The target is the flagellar protein FliT from Eubacteriales: MVSCDGILELLKEAASKRIEQILLAEWREKKDFYQREGQRRDELLGRLNDVEKQLFEEYMETILEGNNEKELAIYQNGFLDGIYAAKTIQNMKKN

The starting antibody Fv, numbered sequentially along its heavy (H:) and light (L:) chains: VH: QVQLVQSGAEVKKPGASVKVSCKAFGTIFTNYVMHWVRQAPGQGLEWVGWINPYYGFTRYAQKFQGRVTMTRDTSISTAYMELSRLRSDDTAVYYCARDSRYYSHNWDSWGQGTMVTVSS VL: DIQMTQSPSSVSASVGDRVTIACQASQYDDYSYNWYQQRPGKAPQLLIYAASHLKSGVPSRFSGSGSGTDFTLTINSLQPEDFATYYCQQHDPEPITFGGGTKLEIK

Folding the sequences together gives this model.
């Protein structure tokens, strides 16, 4: 039996699975873009000294951390907006 | 410098379980998928599965489904792999490896390996 | 599942030689392949990703090529530190699979 907290955890897990599916699909659709992105990153890293490499990596780590938080927030708000839109459409049909 | 440090060698009897840890240093642990791979003595590499430490999502190779559990503790930047109902053919070095799934899908950092020996 | 067939299983060569290692996927895959080096008693290390892109810090004597189902790793002018086992890998779809390995031995 799933408690109230357990229900919220299941919904969070389902959201996580959907986000990953969406990101993988996007990656596959834009494979050439992401290959080019990786090449340019590695070319840059190859030209940087050790201090500059560390600064670049710290910058990228911060970007990635922020992206994870942003992805989850966008999905959750999009899901809630979808519920609202559906209810609005149903109410318009009643009137 | 990114560094993955794994727990020490384990000797187990058939039927037991083992839990291997992998702690990340010099990186934001939750940014990257963590893979687990094993290598039996004198053999090649075999993928066990992965965990996304931010979301907690896991995928396991079919061979290990039902026997492997991958977890993480984000407060200490550590991933875990637990393998149950051990058999002698589970004897292998178990590696963790970091993957930047979102950008280049390269496994750019590996742990030093954890030898798990299963013998009666 | 995609099976990775790697050949040869071993090769004996001298310092300064050129060596080519082949890897063949059992099915066409739009995704690129990686190459790893594993020195004795050590964890594997990434050499090449996306079939042909050298990881930062890897010597330029290493190169990768190929597309579709056929990929190669070439090492020009072998150095003593290059004697190791080499693995190819396909990363998508799951399950993730590796070639059987090629042991490069000093002659």
């Amino acid at each position: 039996m799933v408690s109230c907290d357990g229900i919220l955890e299941l919904l969070k897990e389902a959201a996580s699975k959907r986000i990953e599916q969406i990101l993988l699909a996007e990656w596959r659709e834009k494979k050439d873009f992401y290959q080019r992105e990786g090449q340019r990153r590695d070319e840059l890293l190859g030209r940087l000294n050790d201090v500059e490499k560390q600064l670049f990596e710290e910058y990228m780590e911060t970007i990635l951390e922020g992206n994870n938080e942003k992805e989850l927030a966008i999905y959750q708000n999009g899901f809630l907006d979808g519920i609202y839109a559906a209810k609005t459409i149903q109410n318009m049909k009643k009137n | 410098q990114v560094q993955l440090v794994q727990s020490g060698a384990e000797v187990k009897k058939p039927g037991a379980s083992v839990k291997v840890s992998c702690k990340a240093f010099g990186t934001i642990f939750t940014n990257y998928v963590m893979h687990w791979v094993r290598q039996a003595p004198g053999q090649g590499l075999e993928w066990v599965g992965w965990i996304n430490p931010y979301y907690g999502f896991t995928r396991y190779a079919q061979k290990f489904q039902g026997r492997v559990t991958m977890t993480r503790d984000t407060s200490i930047s550590t991933a875990y792999m637990e393998l149950s109902r051990l058999r002698s053919d589970d004897t292998a070095v178990y590696y963790c490896a970091r993957d930047s799934r979102y950008y280049s899908h390269n496994w750019d950092s590996w742990g030093q390996g954890t030898m798990v020996t299963v013998s009666s | 599942d995609i099976q990775m067939t790697q050949s040869p299983s071993s090769v004996s060569a001298s310092v300064g030689d050129r060596v080519t290692i082949a890897c063949q996927a059992s099915q066409y895959d739009d995704y690129s392949y990686n190459w790893y080096q594993q020195r004795p008693g050590k964890a594997p290390q990434l050499l090449i990703y996306a079939a042909s892109h050298l990881k930062s810090g890897v010597p330029s004597r290493f190169s990768g090529s190929g597309s579709g189902t056929d990929f190669t790793l070439t090492i020009n002018s072998l150095q003593p530190e290059d004697f190791a086992t080499y693995y190819c890998q396909q990363h998508d779809p799951e399950p993730i699979t590796f070639g059987g390995g090629t042991k490069l031995e000093i002659k």

Every structure here is computed, and so is every judgment that a change strengthens, weakens or preserves binding; nothing is measured.

Problem: What does H:H105→N, in CDR-H3, do to the starting design?

Solution: The change is predicted to be neutral. The histidine rests against target W27, whereas the asparagine has no lasting partner. New contacts nearby may make up for this: H:Y103 gains a backbone hydrogen bond to target W27, and H:R101 pairs with target E37, though it also nears the like charge of target R41. The starting design remains the running best.

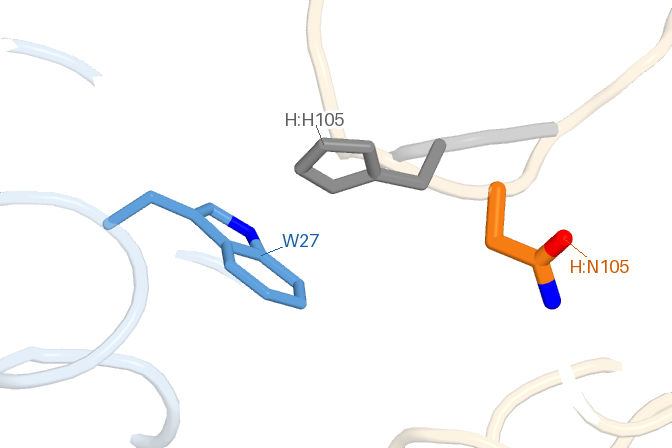
H:H105→N beside target W27, with the old side chain gray, the new one orange and the target's residues blue. Throughout, dashed lines are the polar contacts of just the one model drawn; the text follows the consensus of the predictions, so the two can differ.

Problem: How does L:S56→G, in CDR-L2, compare?

Solution: It is predicted to be tolerated, with no gain, and is not kept. The serine only grazes target L45, G46 and K53, and the glycine only grazes target D42, so there seems to be little to lose.

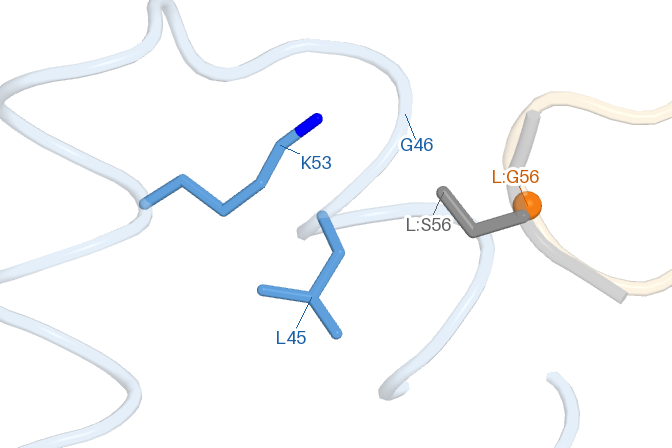
L:S56→G near target L45, G46 and K53.

Problem: What happens when H:Y55→E in CDR-H2 is combined with L:S32→K in CDR-L1?

Solution: The pair is predicted to be highly deleterious. H:Y55 lies against target S16, I19 and L72, and L:S32 brushes target K31. The mutant cannot be placed reliably, so its contacts are unknown. A carboxylate would suit that largely nonpolar patch poorly, and a lysine could repel target K31, but neither change can be blamed alone.

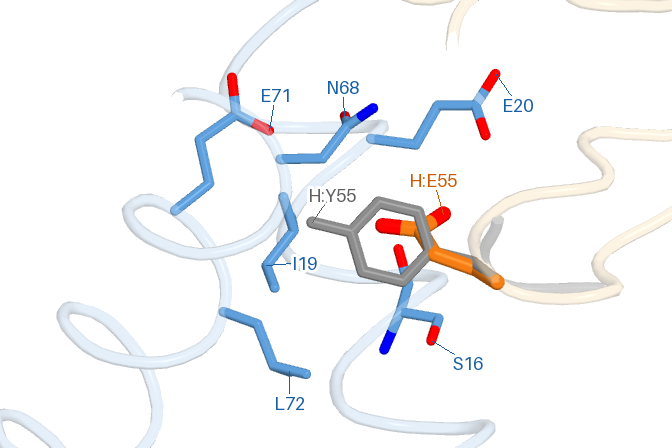
H:Y55→E, laid onto the earlier design's pose, with target S16, I19, E20, N68, E71 and L72.

Problem: What follows from H:R101→Y together with H:S104→A, both in CDR-H3?

Solution: The modelled interaction gets weaker. In the running best, H:R101 forms a salt bridge with target E20, while H:S104 has no consistent contact. The mutant's binding position is uncertain. Losing the charge pair is a plausible cause, although the serine might also help shape the loop.

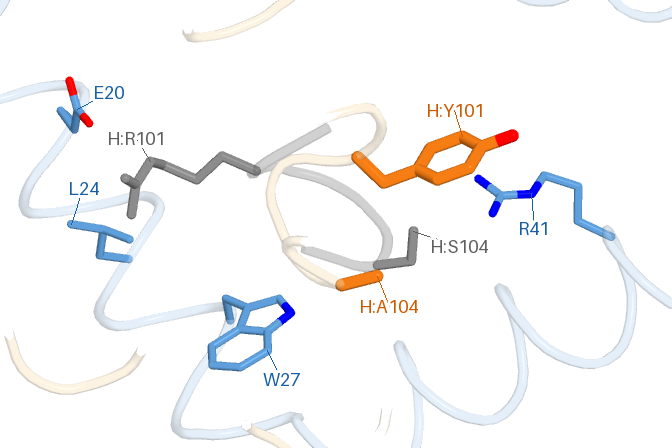
H:R101→Y and H:S104→A, laid onto the earlier design's pose, with target E20, L24, W27 and R41.

Problem: What is the effect of H:Y32→V in CDR-H1?

Solution: This mutant is computed to be unfavorable. The tyrosine hydrogen-bonds to target E61 and leans on both E61 and L64. No dependable pose emerges with valine, which lacks the hydroxyl and is probably too short to replace the ring.

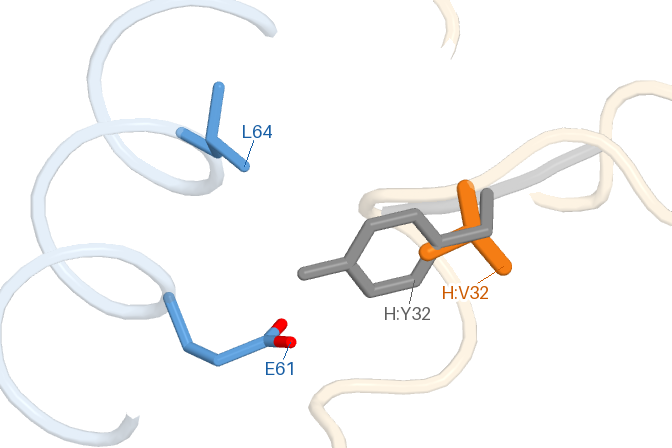
H:Y32→V with target E61 and L64.

Problem: And the neighboring change H:N31→I?

Solution: It is predicted to be neutral and is not carried forward. The asparagine hydrogen-bonds to the target's E61 side chain and to the backbone of E61 and E65, and it touches L64. Isoleucine instead sits against target E57, M60, E61 and L64. The pose shifts, and the hydrogen bonds of H:T27 and H:I28 move from target E61 to E57. One arrangement appears to be traded for a comparable one.

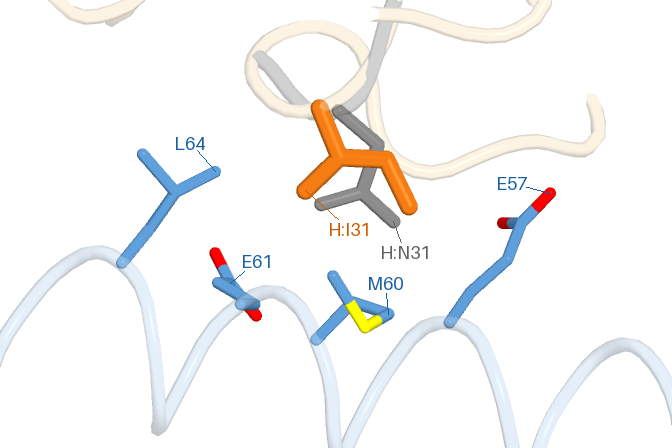
H:N31→I, with the old binder laid onto the new pose, beside target E57, M60, E61 and L64.

Problem: How does H:V33→Y, also in CDR-H1, fare?

Solution: The change is predicted to be beneficial. Valine makes no stable contact, but tyrosine reaches target E20, lying against it and forming a hydrogen bond. Its length and hydroxyl seem to put an idle position to use. Elsewhere, L:D29 and L:D92 gain salt bridges with target K31. This mutant becomes the running best.

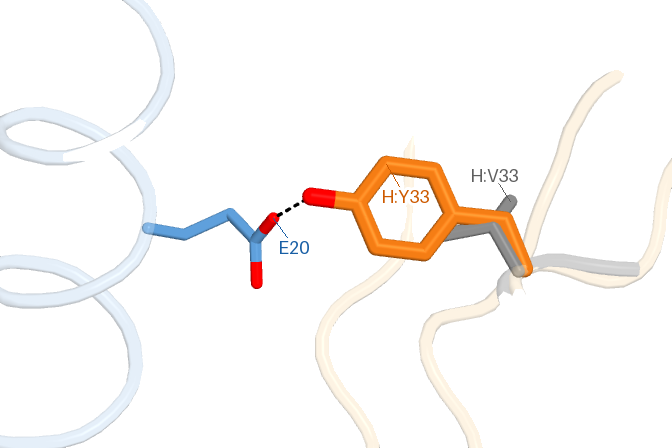
H:V33→Y next to target E20.

Problem: What do H:I28→T in CDR-H1 and H:Y54→R in CDR-H2 do together?

Solution: They are predicted to be damaging. Threonine keeps the backbone hydrogen bond to target E61 and adds another to that residue, but gives up isoleucine's packing against target E61 and E65. Arginine rests on target N68 as tyrosine does. H:N31 loses its bond to the target's E65 backbone, while H:Q1 gains a backbone bond to target Q54 and H:F57 meets target S16. Either change could be responsible for the decline.

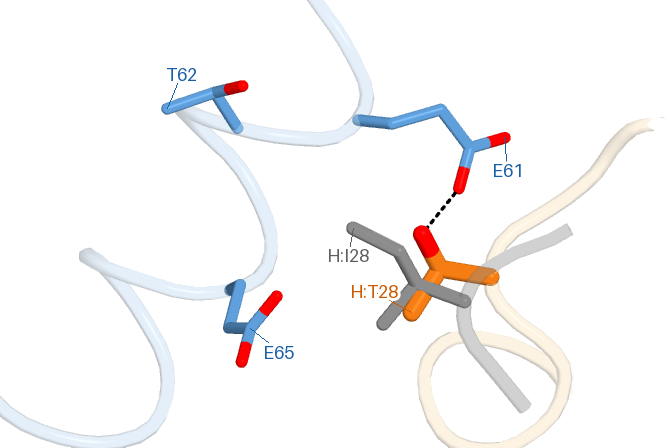
H:I28→T with target E61, T62 and E65.

Problem: What comes of L:S56→P?

Solution: The modelled interaction stays about as strong, and the running best is unchanged. Serine here just skims target K53, whereas proline settles against target D42, and H:T30 gains a backbone hydrogen bond to target N68. Added contacts do not necessarily bring a predicted gain.

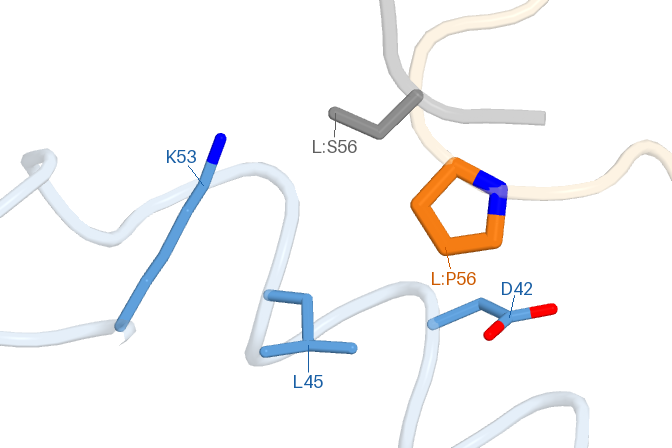
L:S56→P near target D42, L45 and K53.

Problem: How does the design respond to H:N31→R?

Solution: The modelled interaction gets much weaker. The asparagine bonds to the target's backbone at E61 and E65 and lies against L64, while the arginine mutant has no trustworthy pose. Since isoleucine is tolerated here in the starting design, lost hydrogen bonds are unlikely to be the whole reason. Arginine's length or charge may fit badly so close to the helix.

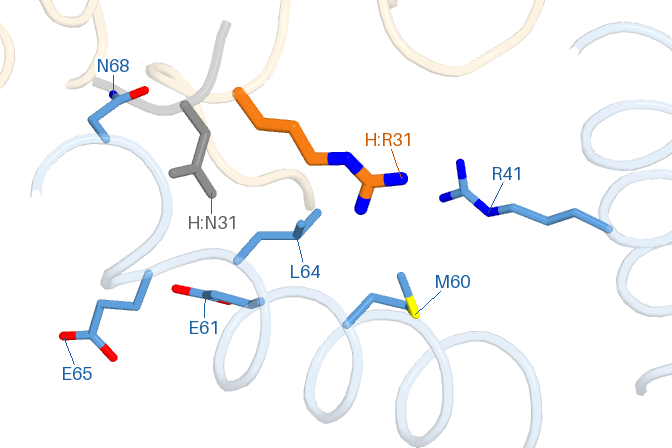
H:N31→R among target R41, M60, E61, L64, E65 and N68.

Problem: What does L:H91→F do in CDR-L3?

Solution: It is predicted to be neutral and is not adopted here. Either ring lies against target W27, which suggests that they do a similar job in this setting. H:T30 again picks up a backbone hydrogen bond to target N68.

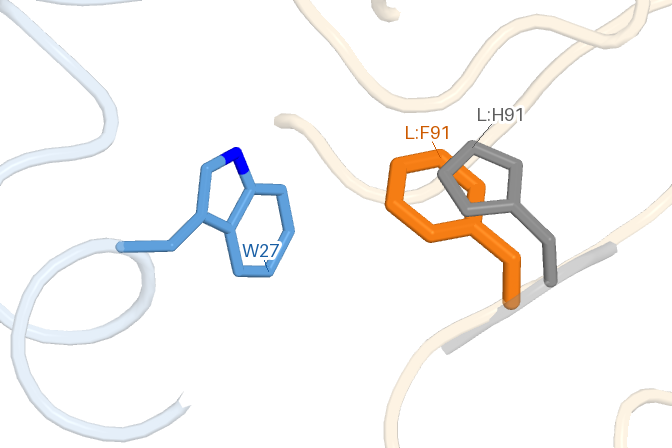
L:H91→F beside target W27.

Problem: What is the result of H:R101→V?

Solution: It is computed to be strongly unfavorable. In the running best, the arginine makes only glancing contact with target L23 and N68. The valine forms a backbone hydrogen bond to target W27, but the pose moves, H:Y33 no longer packs against target E20, and L:D29 loses its salt bridge with target K31. The arginine may support the overall arrangement more than its direct contacts suggest.

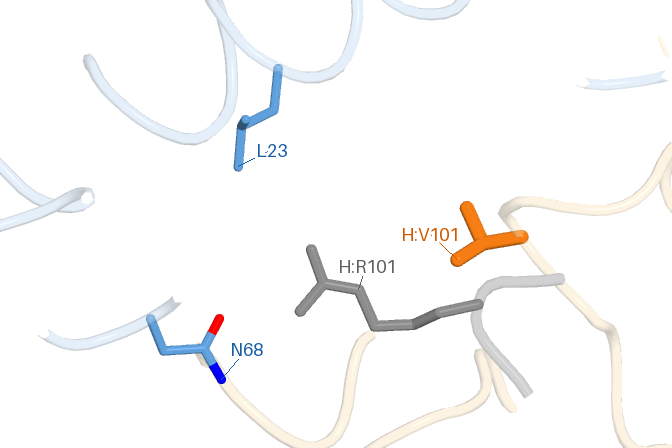
H:R101→V with target L23 and N68.

Problem: How do H:T27→Y and H:N31→S, both in CDR-H1, perform as a pair?

Solution: This mutant is predicted to be deleterious. The threonine's hydrogen bond to target E61 disappears, and tyrosine finds no steady partner. Serine still touches target L64 but lacks asparagine's bonds to the target's E61 and E65 backbone. A new backbone bond from H:T30 to target N68 apparently does not offset the thinner network around E61, though the two changes cannot be separated.

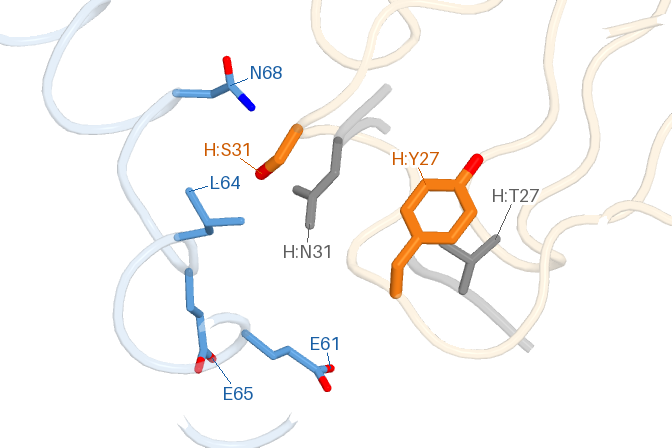
H:N31→S and H:T27→Y with target E61, L64, E65 and N68.

Problem: What about H:F57→V in CDR-H2?

Solution: The modelled interaction gets stronger. Phenylalanine lies against target K17 and E20, and valine keeps both while adding target S16. The compact, branched side chain may sit more snugly on this stretch of helix. The change joins H:V33→Y in the running best.

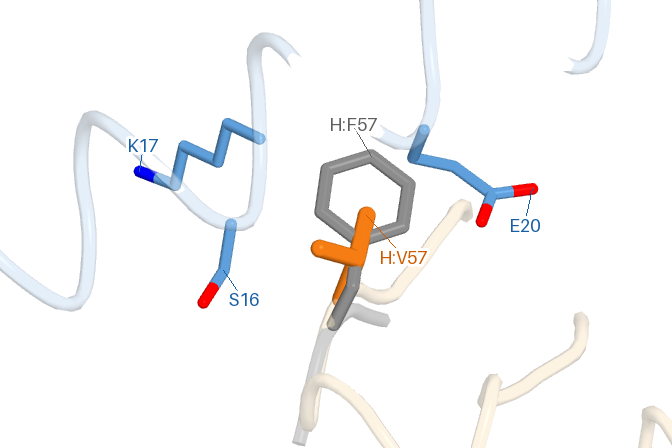
H:F57→V against target S16, K17 and E20.

Problem: What happens when H:H105→N and L:H91→F are made together?

Solution: The combination is predicted to be advantageous, and both changes enter the running best. Both positions contact target W27 before and after. The differences lie elsewhere: H:W50 now meets target L24 and H:N52 meets target E20, although L:K55 approaches the like charge of target R41. Each change is neutral alone in an earlier design, so they may cooperate around W27 or depend on the changes already kept. The contacts do not settle which.

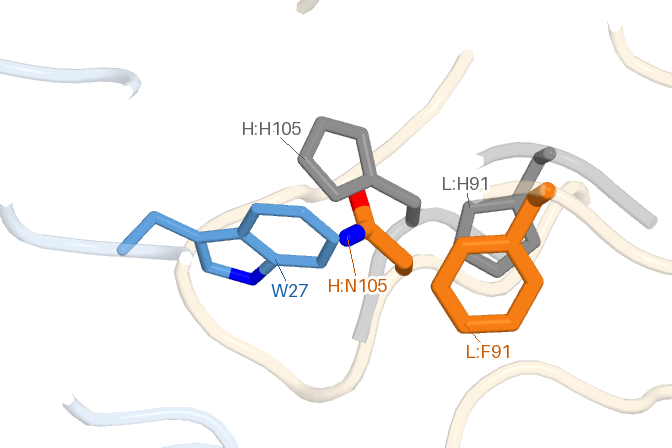
H:H105→N and L:H91→F around target W27.

Problem: What is the effect of H:Y32→D with H:Y54→L?

Solution: The pair is predicted to be severely damaging. Aspartate gives up the tyrosine's hydrogen bond to target E61 and its packing against E61 and L64, and it puts a negative charge beside that glutamate. Leucine keeps the contact with target N68. H:W50 leaves target L24, and L:K55 moves away from target R41. Repulsion at E61 probably contributes, but the leucine may also carry a cost.

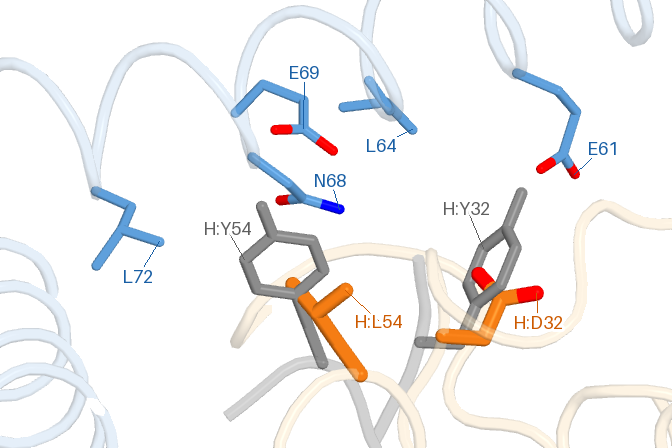
H:Y32→D and H:Y54→L with target E61, L64, N68, E69 and L72.

Problem: What does H:Y54→R do on its own?

Solution: The modelled interaction becomes far weaker. Both side chains rest on target N68, but H:T30 loses its backbone hydrogen bond to that residue, and L:K55 again moves away from target R41. These contacts do not explain so large a drop, since the H:T30 bond also appears in neutral mutants. The flat aromatic ring may simply fit here better than a flexible, charged chain.

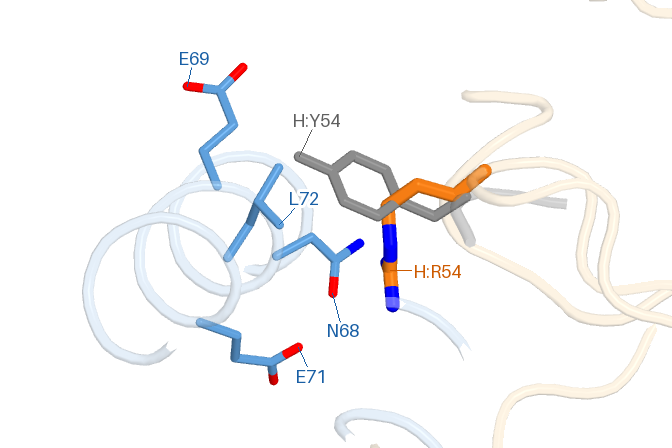
H:Y54→R with target N68, E69, E71 and L72.

Problem: How does L:S56→G behave in the present running best?

Solution: Once more it is predicted to be neutral, and serine stays. The serine lightly touches target D42, L45 and G46, and glycine just reaches D42, as expected of a position on the rim of the interface.

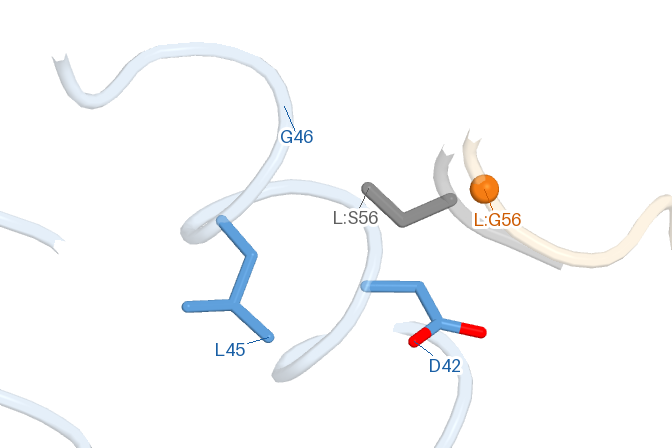
L:S56→G near target D42, L45 and G46.

The best design overall carries H:V33→Y, H:F57→V, H:H105→N and L:H91→F: VH: QVQLVQSGAEVKKPGASVKVSCKAFGTIFTNYYMHWVRQAPGQGLEWVGWINPYYGVTRYAQKFQGRVTMTRDTSISTAYMELSRLRSDDTAVYYCARDSRYYSNNWDSWGQGTMVTVSS VL: DIQMTQSPSSVSASVGDRVTIACQASQYDDYSYNWYQQRPGKAPQLLIYAASHLKSGVPSRFSGSGSGTDFTLTINSLQPEDFATYYCQQFDPEPITFGGGTKLEIK

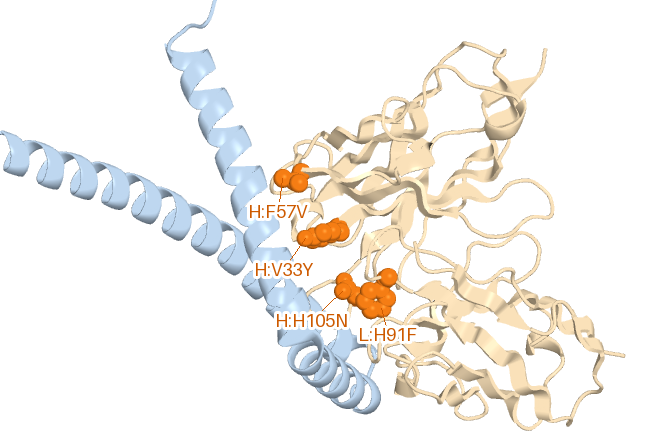
The whole final complex, with the target pale blue, the binder pale orange and the side chains that differ from the start as orange spheres.

This design is predicted to bind far better than the start, with moderate confidence in its modelled interface. Around target E61 and L64, the predictions favor hydrogen-bond donors combined with close packing. H:T27, H:I28, H:N31 and H:Y32 supply these, and H:R98 adds a salt bridge. Around target E20, they favor a tyrosine long enough to reach from H:33, a compact valine at H:57 and arginine at H:101, which pairs with E20 in the final model. They also favor keeping the tyrosine at H:54 and, less certainly, the one at H:55.

At target W27, the preferred combination is H:N105 with L:F91. The acidic L:D29 and L:D92 complement the target's basic patch of K31 and R28, though neither is varied here. L:56 accepts serine, glycine or proline about equally. The predictions argue against a small or acidic residue at H:32, arginine at H:31 or H:54, and replacing H:R101, even in a model where it hardly meets the target.